The starting design is an antibody Fv that sits across several helices of a DUF4936 domain-containing protein from Aquaspirillaceae, with VH and VL meeting over a short loop of the target.

Target: MLSLYVYYRVSPEQHAQRLAQWQALNRALAGRGAPTGQRQQRRDDASTWMEVYPDVPAGFEAAYRQALAAVDGDGQWQACRHEEWFVAGKEGD

Starting design: VH: QVQLVQSGAEVKKPGASVKVSCKAFGYTETVGFMHWVRQAPGQGLEWVGWIFLDAGLTNYAQKFQGRVTMTRDTSISTAYMELSRLRSDDTAVYYCARGVNDEGYKLIWGQGTMVTVSS VL: DIQMTQSPSSVSASVGDRVTIACRASESVSKNLNWYQQRPGKAPQLLIYAASKLQSGVPSRFSGSGSGTDFTLTINSLQPEDFATYYCQQGYGYYRTFGGGTKLEIK

Computed backbone of the complex, before any changes:
């Protein structure tokens, strides 16, 4: 099971734009039958946003790439996104 | 295959308004940004603004604030840019553009609409 | 607004040459830098986004590099179809800003 974590900075003047993009990304994921994520902010820095997609099914990455491309438009949102893919850690492996 | 088809060339007098349309053909996402970019004859590219097609949220370059309005009609897959109080230096080709994922990420462009402002 | 300065404004080169075009931002734009190609009489086409990522279908002889304020577009082994004007564009700030363009002429 993979999980995706995405973080990036959002300036105050970009807040409305980034929130609209985030909401549209979730709609685009849902339209492709993919799970939607959660949006979080760093506790000590509200300008750092985190998107969390825990335990995503097979095929999620392809749906995510398609949805992101549609919402991003010209690649400028993708350019600021830091993506980290994780697998479950197992105790006693 | 996704295509963007823009409305035809326009000739306008100073002080008038122009409204350019950009219609998407093929299967098209109803979300994402439509960008508008213009180019005066012999000059470089200039970003006019974008409209977020899903929510209708807009962002205009500062020099166009108060003169440009971007709208869309998602039922016919069409975006619009209206520029008012035209001046001779608004003479340009106006392009629409948007991102698609069609066997990889692409930015696709309309063919351009020539707007000529002369007395 | 973030200003983008391209250099050179024009360049002449031969088929097979390596060409490098520079773009400088007035303040950091991180990796939020696109490169566009525009052939005469045609709409622009995206070549590179996020400083170094090729749009689908762009030949591998094109590459982009840089981060922050200084960026380059490199064409390895120039082809006749590469005759065009090239523009950089930042999208880090609230607005998009294009550079002034670099016209590439084939000798």
């Amino acid at each position: 099971m993979l999980s995706l974590y995405v973080y990036y900075r959002v300036s105050p003047e970009q807040h409305a734009q980034r929130l609209a993009q985030w909401q549209a990304l979730n709609r685009a994921l849902a339209g492709r039958g993919a799970p939607t994520g959660q949006r979080q902010q760093r506790r000590d820095d509200a300008s750092t946003w985190m998107e969390v997609y825990p335990d995503v099914p097979a095929g999620f990455e392809a749906a995510y790439r398609q949805a992101l491309a549609a919402v991003d438009g010209d690649g400028q949102w993708q350019a600021c996104r830091h993506e980290e893919w994780f697998v479950a850690g197992k105790e006693g492996d | 295959q996704v295509q963007l088809v823009q409305s035809g060339a326009e000739v306008k007098k100073p002080g008038a308004s122009v409204k350019v349309s950009c219609k998407a053909f093929g299967y098209t996402e109803t979300v994402g940004f439509m960008h508008w970019v213009r180019q005066a004859p012999g000059q470089g590219l200039e970003w006019v603004g974008w409209i977020f097609l899903d929510a209708g949220l807009t962002n205009y370059a500062q020099k166009f604030q108060g003169r440009v309005t971007m709208t869309r009609d998602t039922s016919i897959s069409t975006a619009y840019m209206e520029l008012s109080r035209l001046r001779s230096d608004d003479t340009a080709v106006y392009y629409c553009a948007r991102g698609v994922n069609d066997e990889g990420y692409k930015l696709i462009w309309g063919q351009g609409t020539m707007v000529t402002v002369s007395s | 607004d973030i200003q983008m300065t391209q250099s050179p404004s024009s360049v002449s080169a031969s088929v097979g040459d390596r060409v490098t075009i520079a773009c400088r931002a007035s303040e950091s734009v991180s990796k939020n830098l696109n490169w566009y190609q525009q052939r005469p009489g045609k709409a622009p086409q995206l070549l590179i986004y996020a400083a170094s990522k090729l749009q689908s279908g762009v030949p591998s002889r094109f590459s982009g590099s840089g981060s922050g304020t200084d960026f380059t577009l490199t064409i390895n082994s120039l082809q006749p179809e590469d005759f065009a004007t090239y523009y950089c564009q930042q999208g880090y700030g609230y607005y998009r800003t294009f550079g002034g363009g670099t016209k590439l002429e084939i000798k």

All structures and outcomes here are computed predictions, and none comes from an assay. Numbering is sequential along each chain. Binder residues carry VH or VL, and unprefixed residues belong to the target.

The target's loop runs from G73 to G75. VH G99 and VH Y105 hydrogen-bond to its backbone, VL R96 forms a salt bridge with D74, and several polar VL residues gather around neighboring Q76. To one side, VH aromatics lie against the helix bearing Q17, A20 and Q21.

What does VH F33W do, where the CDR-H1 phenylalanine rests against Q17, Q21 and V71? The variant is strongly disfavored by the calculation. No reliable pose emerges, so the cause is uncertain, but the larger ring may not fit between the two helices.

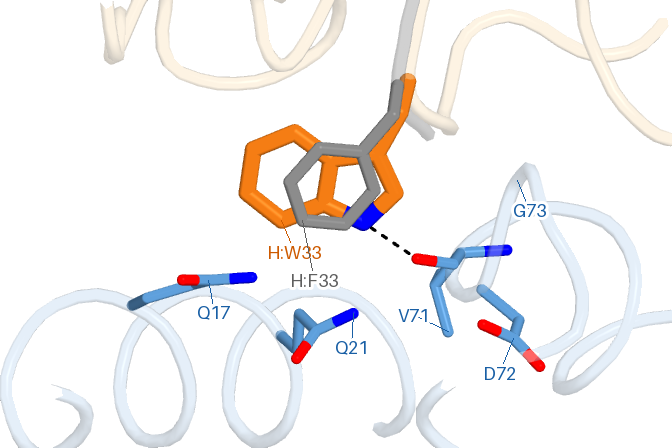
VH F33W is shown with the old side chain in gray, the new one in orange, and target residues including Q17, Q21 and V71 in blue. Each close-up shows one of several predicted models, with close polar atoms joined by dashes; the text follows the consensus of the predictions, so the two can differ.

How does VH F33Q fare, replacing that same ring with an amide? It is a far better predicted binder and becomes the parent sequence. The ring's contacts give way to a hydrogen bond between the glutamine's backbone and that of A70. A slimmer, flexible side chain probably lets the main chains approach.

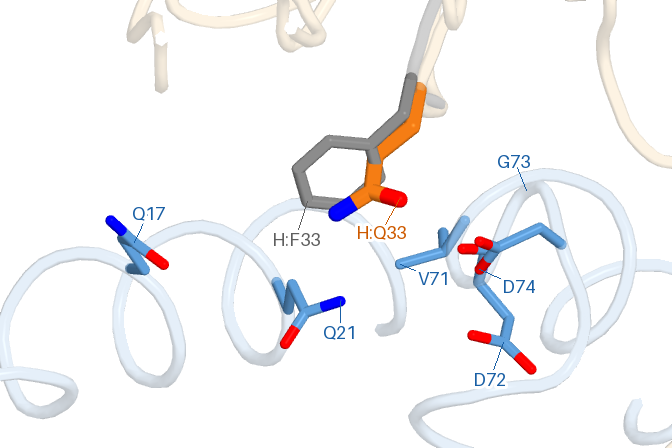
VH F33Q is shown with Q17, Q21 and V71 through D74.

What follows from VL N32L, in CDR-L1, where asparagine bonds to the Q76 backbone and touches A79? The predicted effect is negative. Leucine contacts Q76, A79 and C80, but its side chain cannot hydrogen-bond, and the bonds from VL Q89 and VL G91 to Q76 also go. This patch seems to need polar partners.

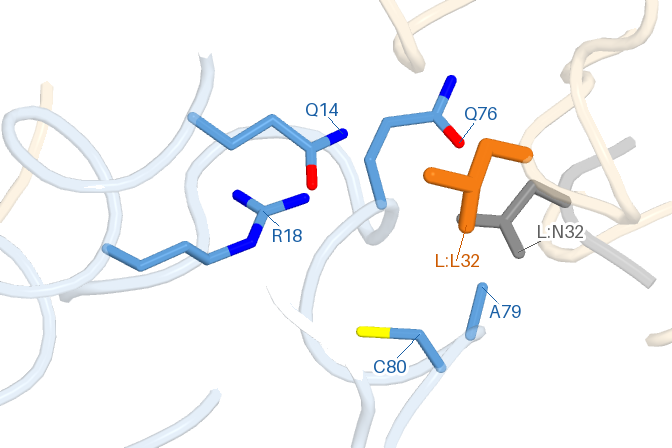
VL N32L appears beside Q76, A79 and C80.

What if that asparagine faces Q76 and A79 as a polar ring instead, in VL N32H? The mutation is predicted to be very harmful. Histidine keeps the bond to the Q76 backbone and reaches C80, but VL Q89 loses its bond to Q76, and VH contacts with A70 and D74 lapse. Size and shape apparently matter along with polarity.

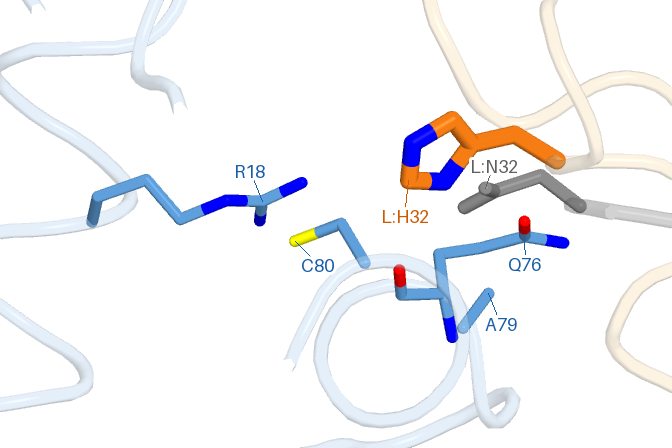
VL N32H appears with R18, Q76, A79 and C80.

How does VH L57S compare, given that this CDR-H2 leucine only grazes A16, Q17 and A20? It is predicted to be harmless, with no gain, and the parent sequence stays. Serine makes no lasting contact, which suggests the leucine contributes little in this setting.

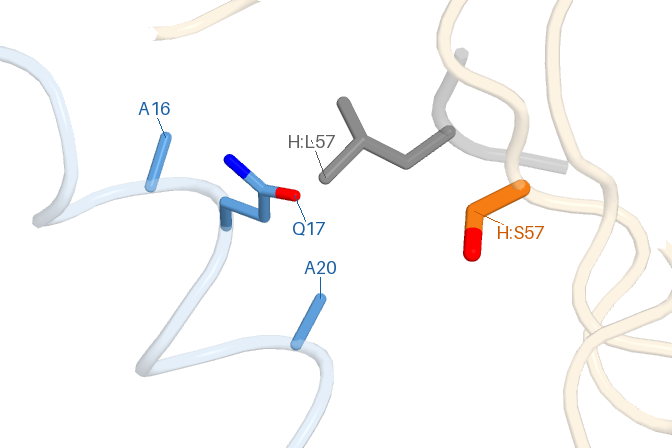
VH L57S is drawn with A16, Q17 and A20.

What happens with VH F52S + VH Y105V? The CDR-H2 phenylalanine lies against A20, Q21, A24 and V71, while the CDR-H3 tyrosine touches A69 and bonds to the backbones of G73 and G75. The variant is a much poorer predicted binder. The pose shifts, serine holds no contact, and valine merely touches G75. Lost packing and lost hydrogen bonds are both plausible causes, and the pair does not separate them.

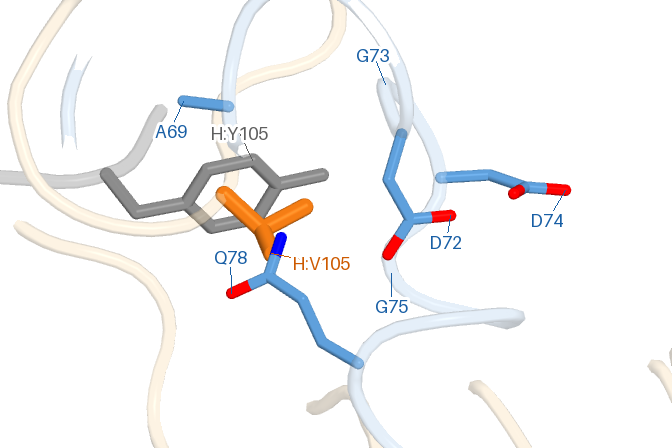
VH Y105V is shown with A69, D72 through G75, and Q78.

What is the effect of VH L107Y, at a CDR-H3 leucine that contacts D74? The predicted effect is neutral, and the mutation is not kept. Tyrosine touches both G73 and D74, while VL Q89 switches its bond from Q76 to D74 and VL G91 releases Q76. Gains and losses may cancel.

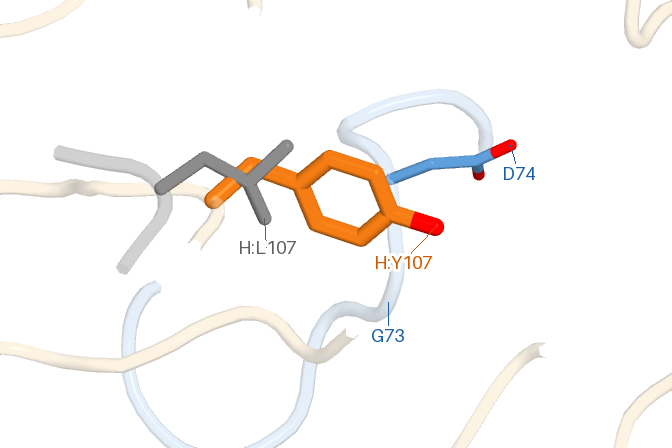
VH L107Y appears beside G73 and D74.

How does the calculation treat VH N59Y, where the CDR-H2 asparagine just brushes Q17? It strongly disfavors the variant. Tyrosine only skims A16 and Q17. Some contacts appear elsewhere, but VL Q89 and VL G91 lose their bonds to Q76, and VH F52 leaves V71. VH L107Y tolerates those same losses, so the contacts do not explain this result.

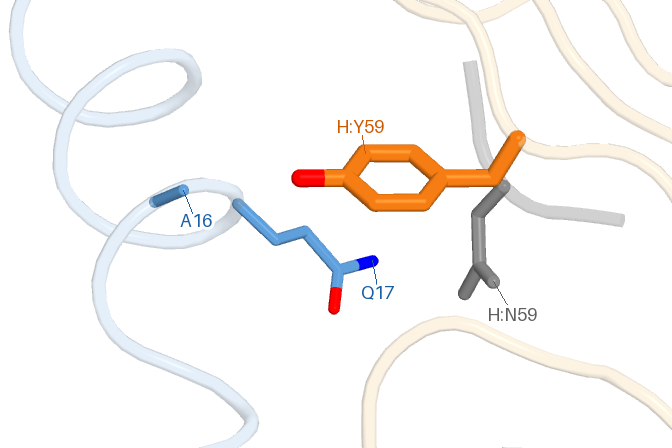
VH N59Y is drawn with A16 and Q17.

What comes of VH N101T + VL R96L? The CDR-H3 asparagine lies against R65 and Q66, and the CDR-L3 arginine pairs with D74 and touches Q76. The predicted effect is strongly negative, and the binder cannot be placed with confidence. Removing the positive partner of D74 is a likely cause, though neither mutation is tested alone.

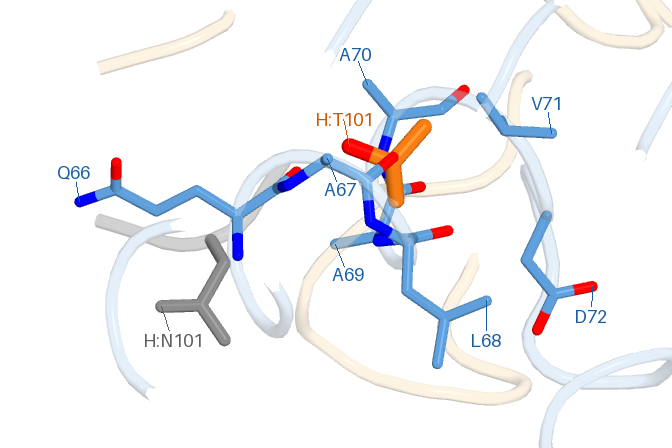
VH N101T is laid onto the earlier design's pose, with Q66 through D72.

What comes of VH N101Y + VL Y94N, which changes the asparagine beside R65 and Q66 along with a CDR-L3 tyrosine resting on E13? The variant is favored by the calculation, and both mutations enter the parent sequence. VH Y101 spans R65, Q66 and A69, VL N94 bonds to the E13 backbone, and VH R98 gains a bond to the A70 backbone. Broader packing and new hydrogen bonds may outweigh contacts lost at VH F52 and VL G91, but neither mutation can be credited alone.

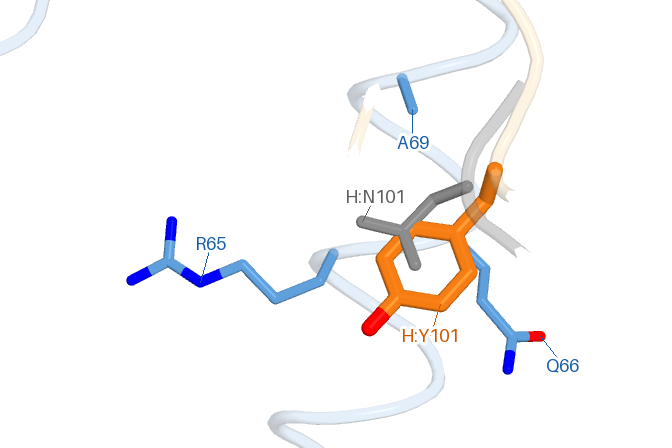
VH N101Y is shown with R65, Q66 and A69.

What does VL G91Y do, at a CDR-L3 glycine now only lightly touching Q76? It is predicted to be very harmful, and no dependable pose is found. Glycine has no side chain and allows unusual backbone angles, so tyrosine may crowd Q76 or distort the binder's loop.

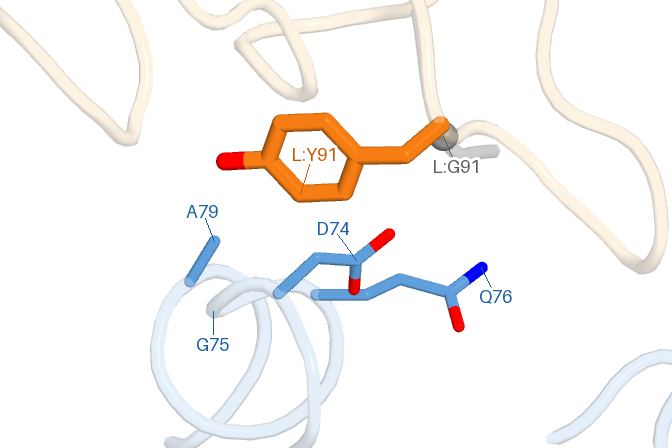
VL G91Y appears with D74, G75, Q76 and A79.

How does VL A50V fare, where the CDR-L2 alanine sits against A79? This is a far poorer predicted binder. Valine still meets A79, while the neighboring framework residue VL Y49 loses Q78. A branched side chain may be too wide here, although so modest a change in contacts hardly explains so large an effect.

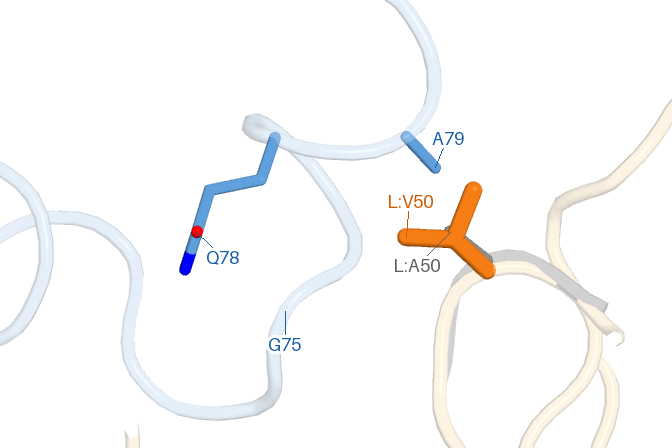
VL A50V is drawn with G75, Q78 and A79.

What about VL N32R + VL G91E, with the asparagine now bonding to both backbone and side chain of Q76, and the glycine grazing it? The pair is strongly disfavored by the calculation and yields no trustworthy pose. Long, charged side chains probably overfill the space around Q76. That fits the other variants at these positions, though the share of each mutation is unknown.

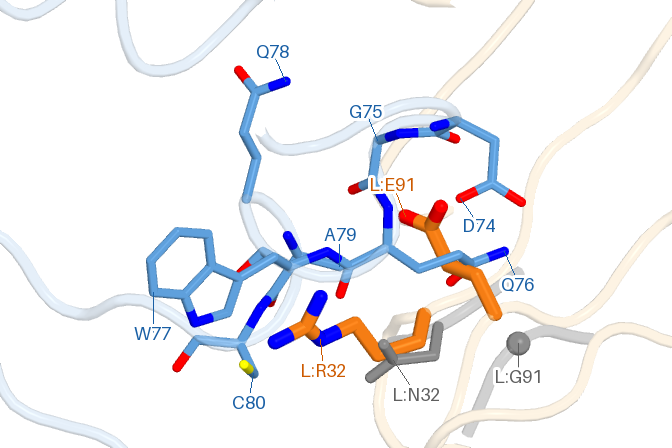
VL N32R + VL G91E is laid onto the earlier design's pose, with D74 through C80.

What is the effect of VH F52M, where the phenylalanine now contacts A20 and Q21? The mutation is predicted to be helpful and joins the parent sequence. Methionine keeps both contacts, while VH Q33 gains contact with G73 and VH L57 with Q17. A flexible hydrophobic chain may cover the helix while letting nearby residues settle closer.

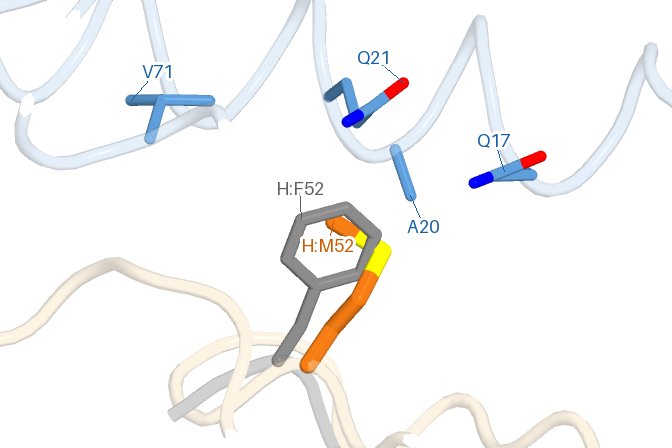
VH F52M is shown with Q17, A20, Q21 and V71.

How does VH Y101W compare, at the tyrosine lying across R65, Q66 and A69? Predicted binding is about unchanged, so tyrosine stays. Tryptophan touches the same residues, suggesting that either ring covers this surface adequately.

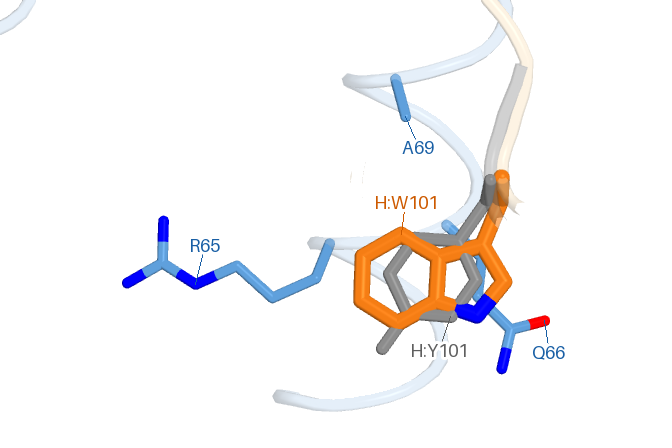
VH Y101W appears beside R65, Q66 and A69.

What happens with VL R96T, at the arginine that pairs with D74 and leans on Q76? The predicted effect is strongly negative. Threonine makes no stable contact, and the contacts of VH Q33 with G73 and VH L57 with Q17 disappear. The arginine's charge and reach probably help seat both chains.

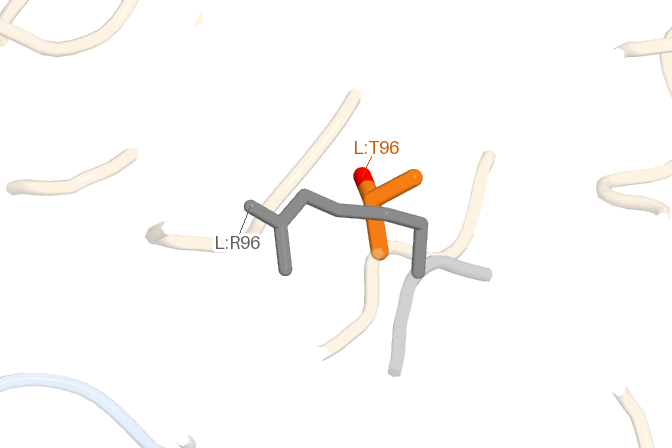
VL R96T is shown with the old binder laid onto the new pose and no target residue close enough to draw.

What does VL K31Y do, where the CDR-L1 lysine scarcely reaches A79? The calculation is indifferent, and the parent sequence keeps lysine. Tyrosine makes the same glancing contact, so this position seems peripheral.

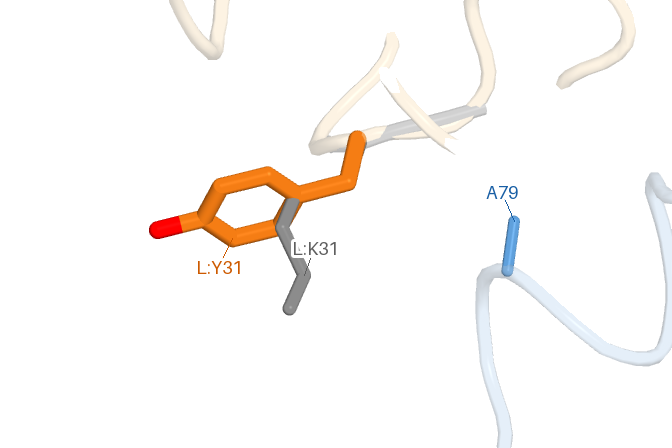
VL K31Y is drawn with A79.

How does VH Q33P fare, with the glutamine now resting against G73? It is a poorer predicted binder. Proline touches V71, D72 and G73, and VH N59 gains a bond to Q17, so the contacts do not account for the drop. Proline's rigid ring and missing backbone NH may suit CDR-H1 less well.

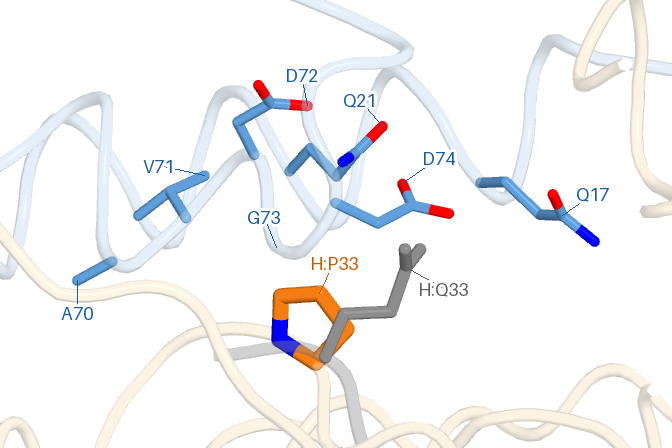
VH Q33P appears with Q17, Q21 and A70 through D74.

The best design overall carries VH F33Q + VH F52M + VH N101Y + VL Y94N. It is a far better predicted binder than the start, and its interface is modelled with confidence.

Final design: VH: QVQLVQSGAEVKKPGASVKVSCKAFGYTETVGQMHWVRQAPGQGLEWVGWIMLDAGLTNYAQKFQGRVTMTRDTSISTAYMELSRLRSDDTAVYYCARGVYDEGYKLIWGQGTMVTVSS VL: DIQMTQSPSSVSASVGDRVTIACRASESVSKNLNWYQQRPGKAPQLLIYAASKLQSGVPSRFSGSGSGTDFTLTINSLQPEDFATYYCQQGYGNYRTFGGGTKLEIK

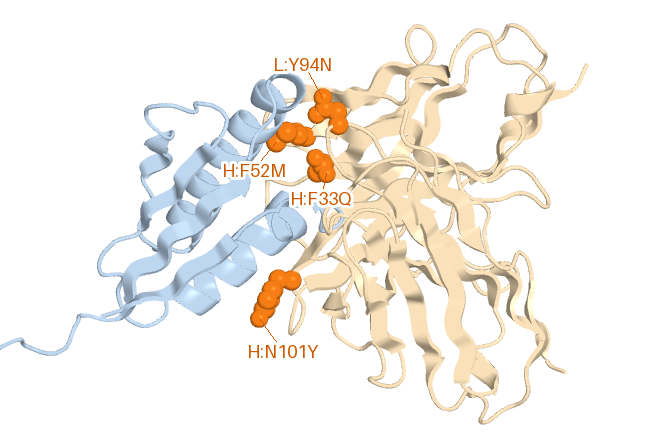
The whole final complex is shown with the target in pale blue, the binder in pale orange, and side chains that differ from the start as orange spheres.

The predictions favor a binder that holds the target's G73 to Q76 stretch with closely fitted polar groups. VL R96 supplies a long, positive partner for D74, and VL N32 a compact amide for Q76. VL N34, VH G99 and VH Y105 bond to the loop's backbone, and VH E29 pairs with R32 farther out, though none of these is varied alone.

Around that center, the predictions favor glutamine at VH 33 and flexible, hydrophobic methionine at VH 52, against A20 and Q21. They also favor an aromatic ring at VH 101, across R65, Q66 and A69, in combination with asparagine at VL 94. VH 57, VH 107 and VL 31 tolerate the replacements tried. The changes predicted to be worth avoiding are added bulk at VL 32, VL 50, VL 91 or VH 59, an aromatic or proline at VH 33, shrinking VH 52 and VH 105 together, and taking the arginine away from D74.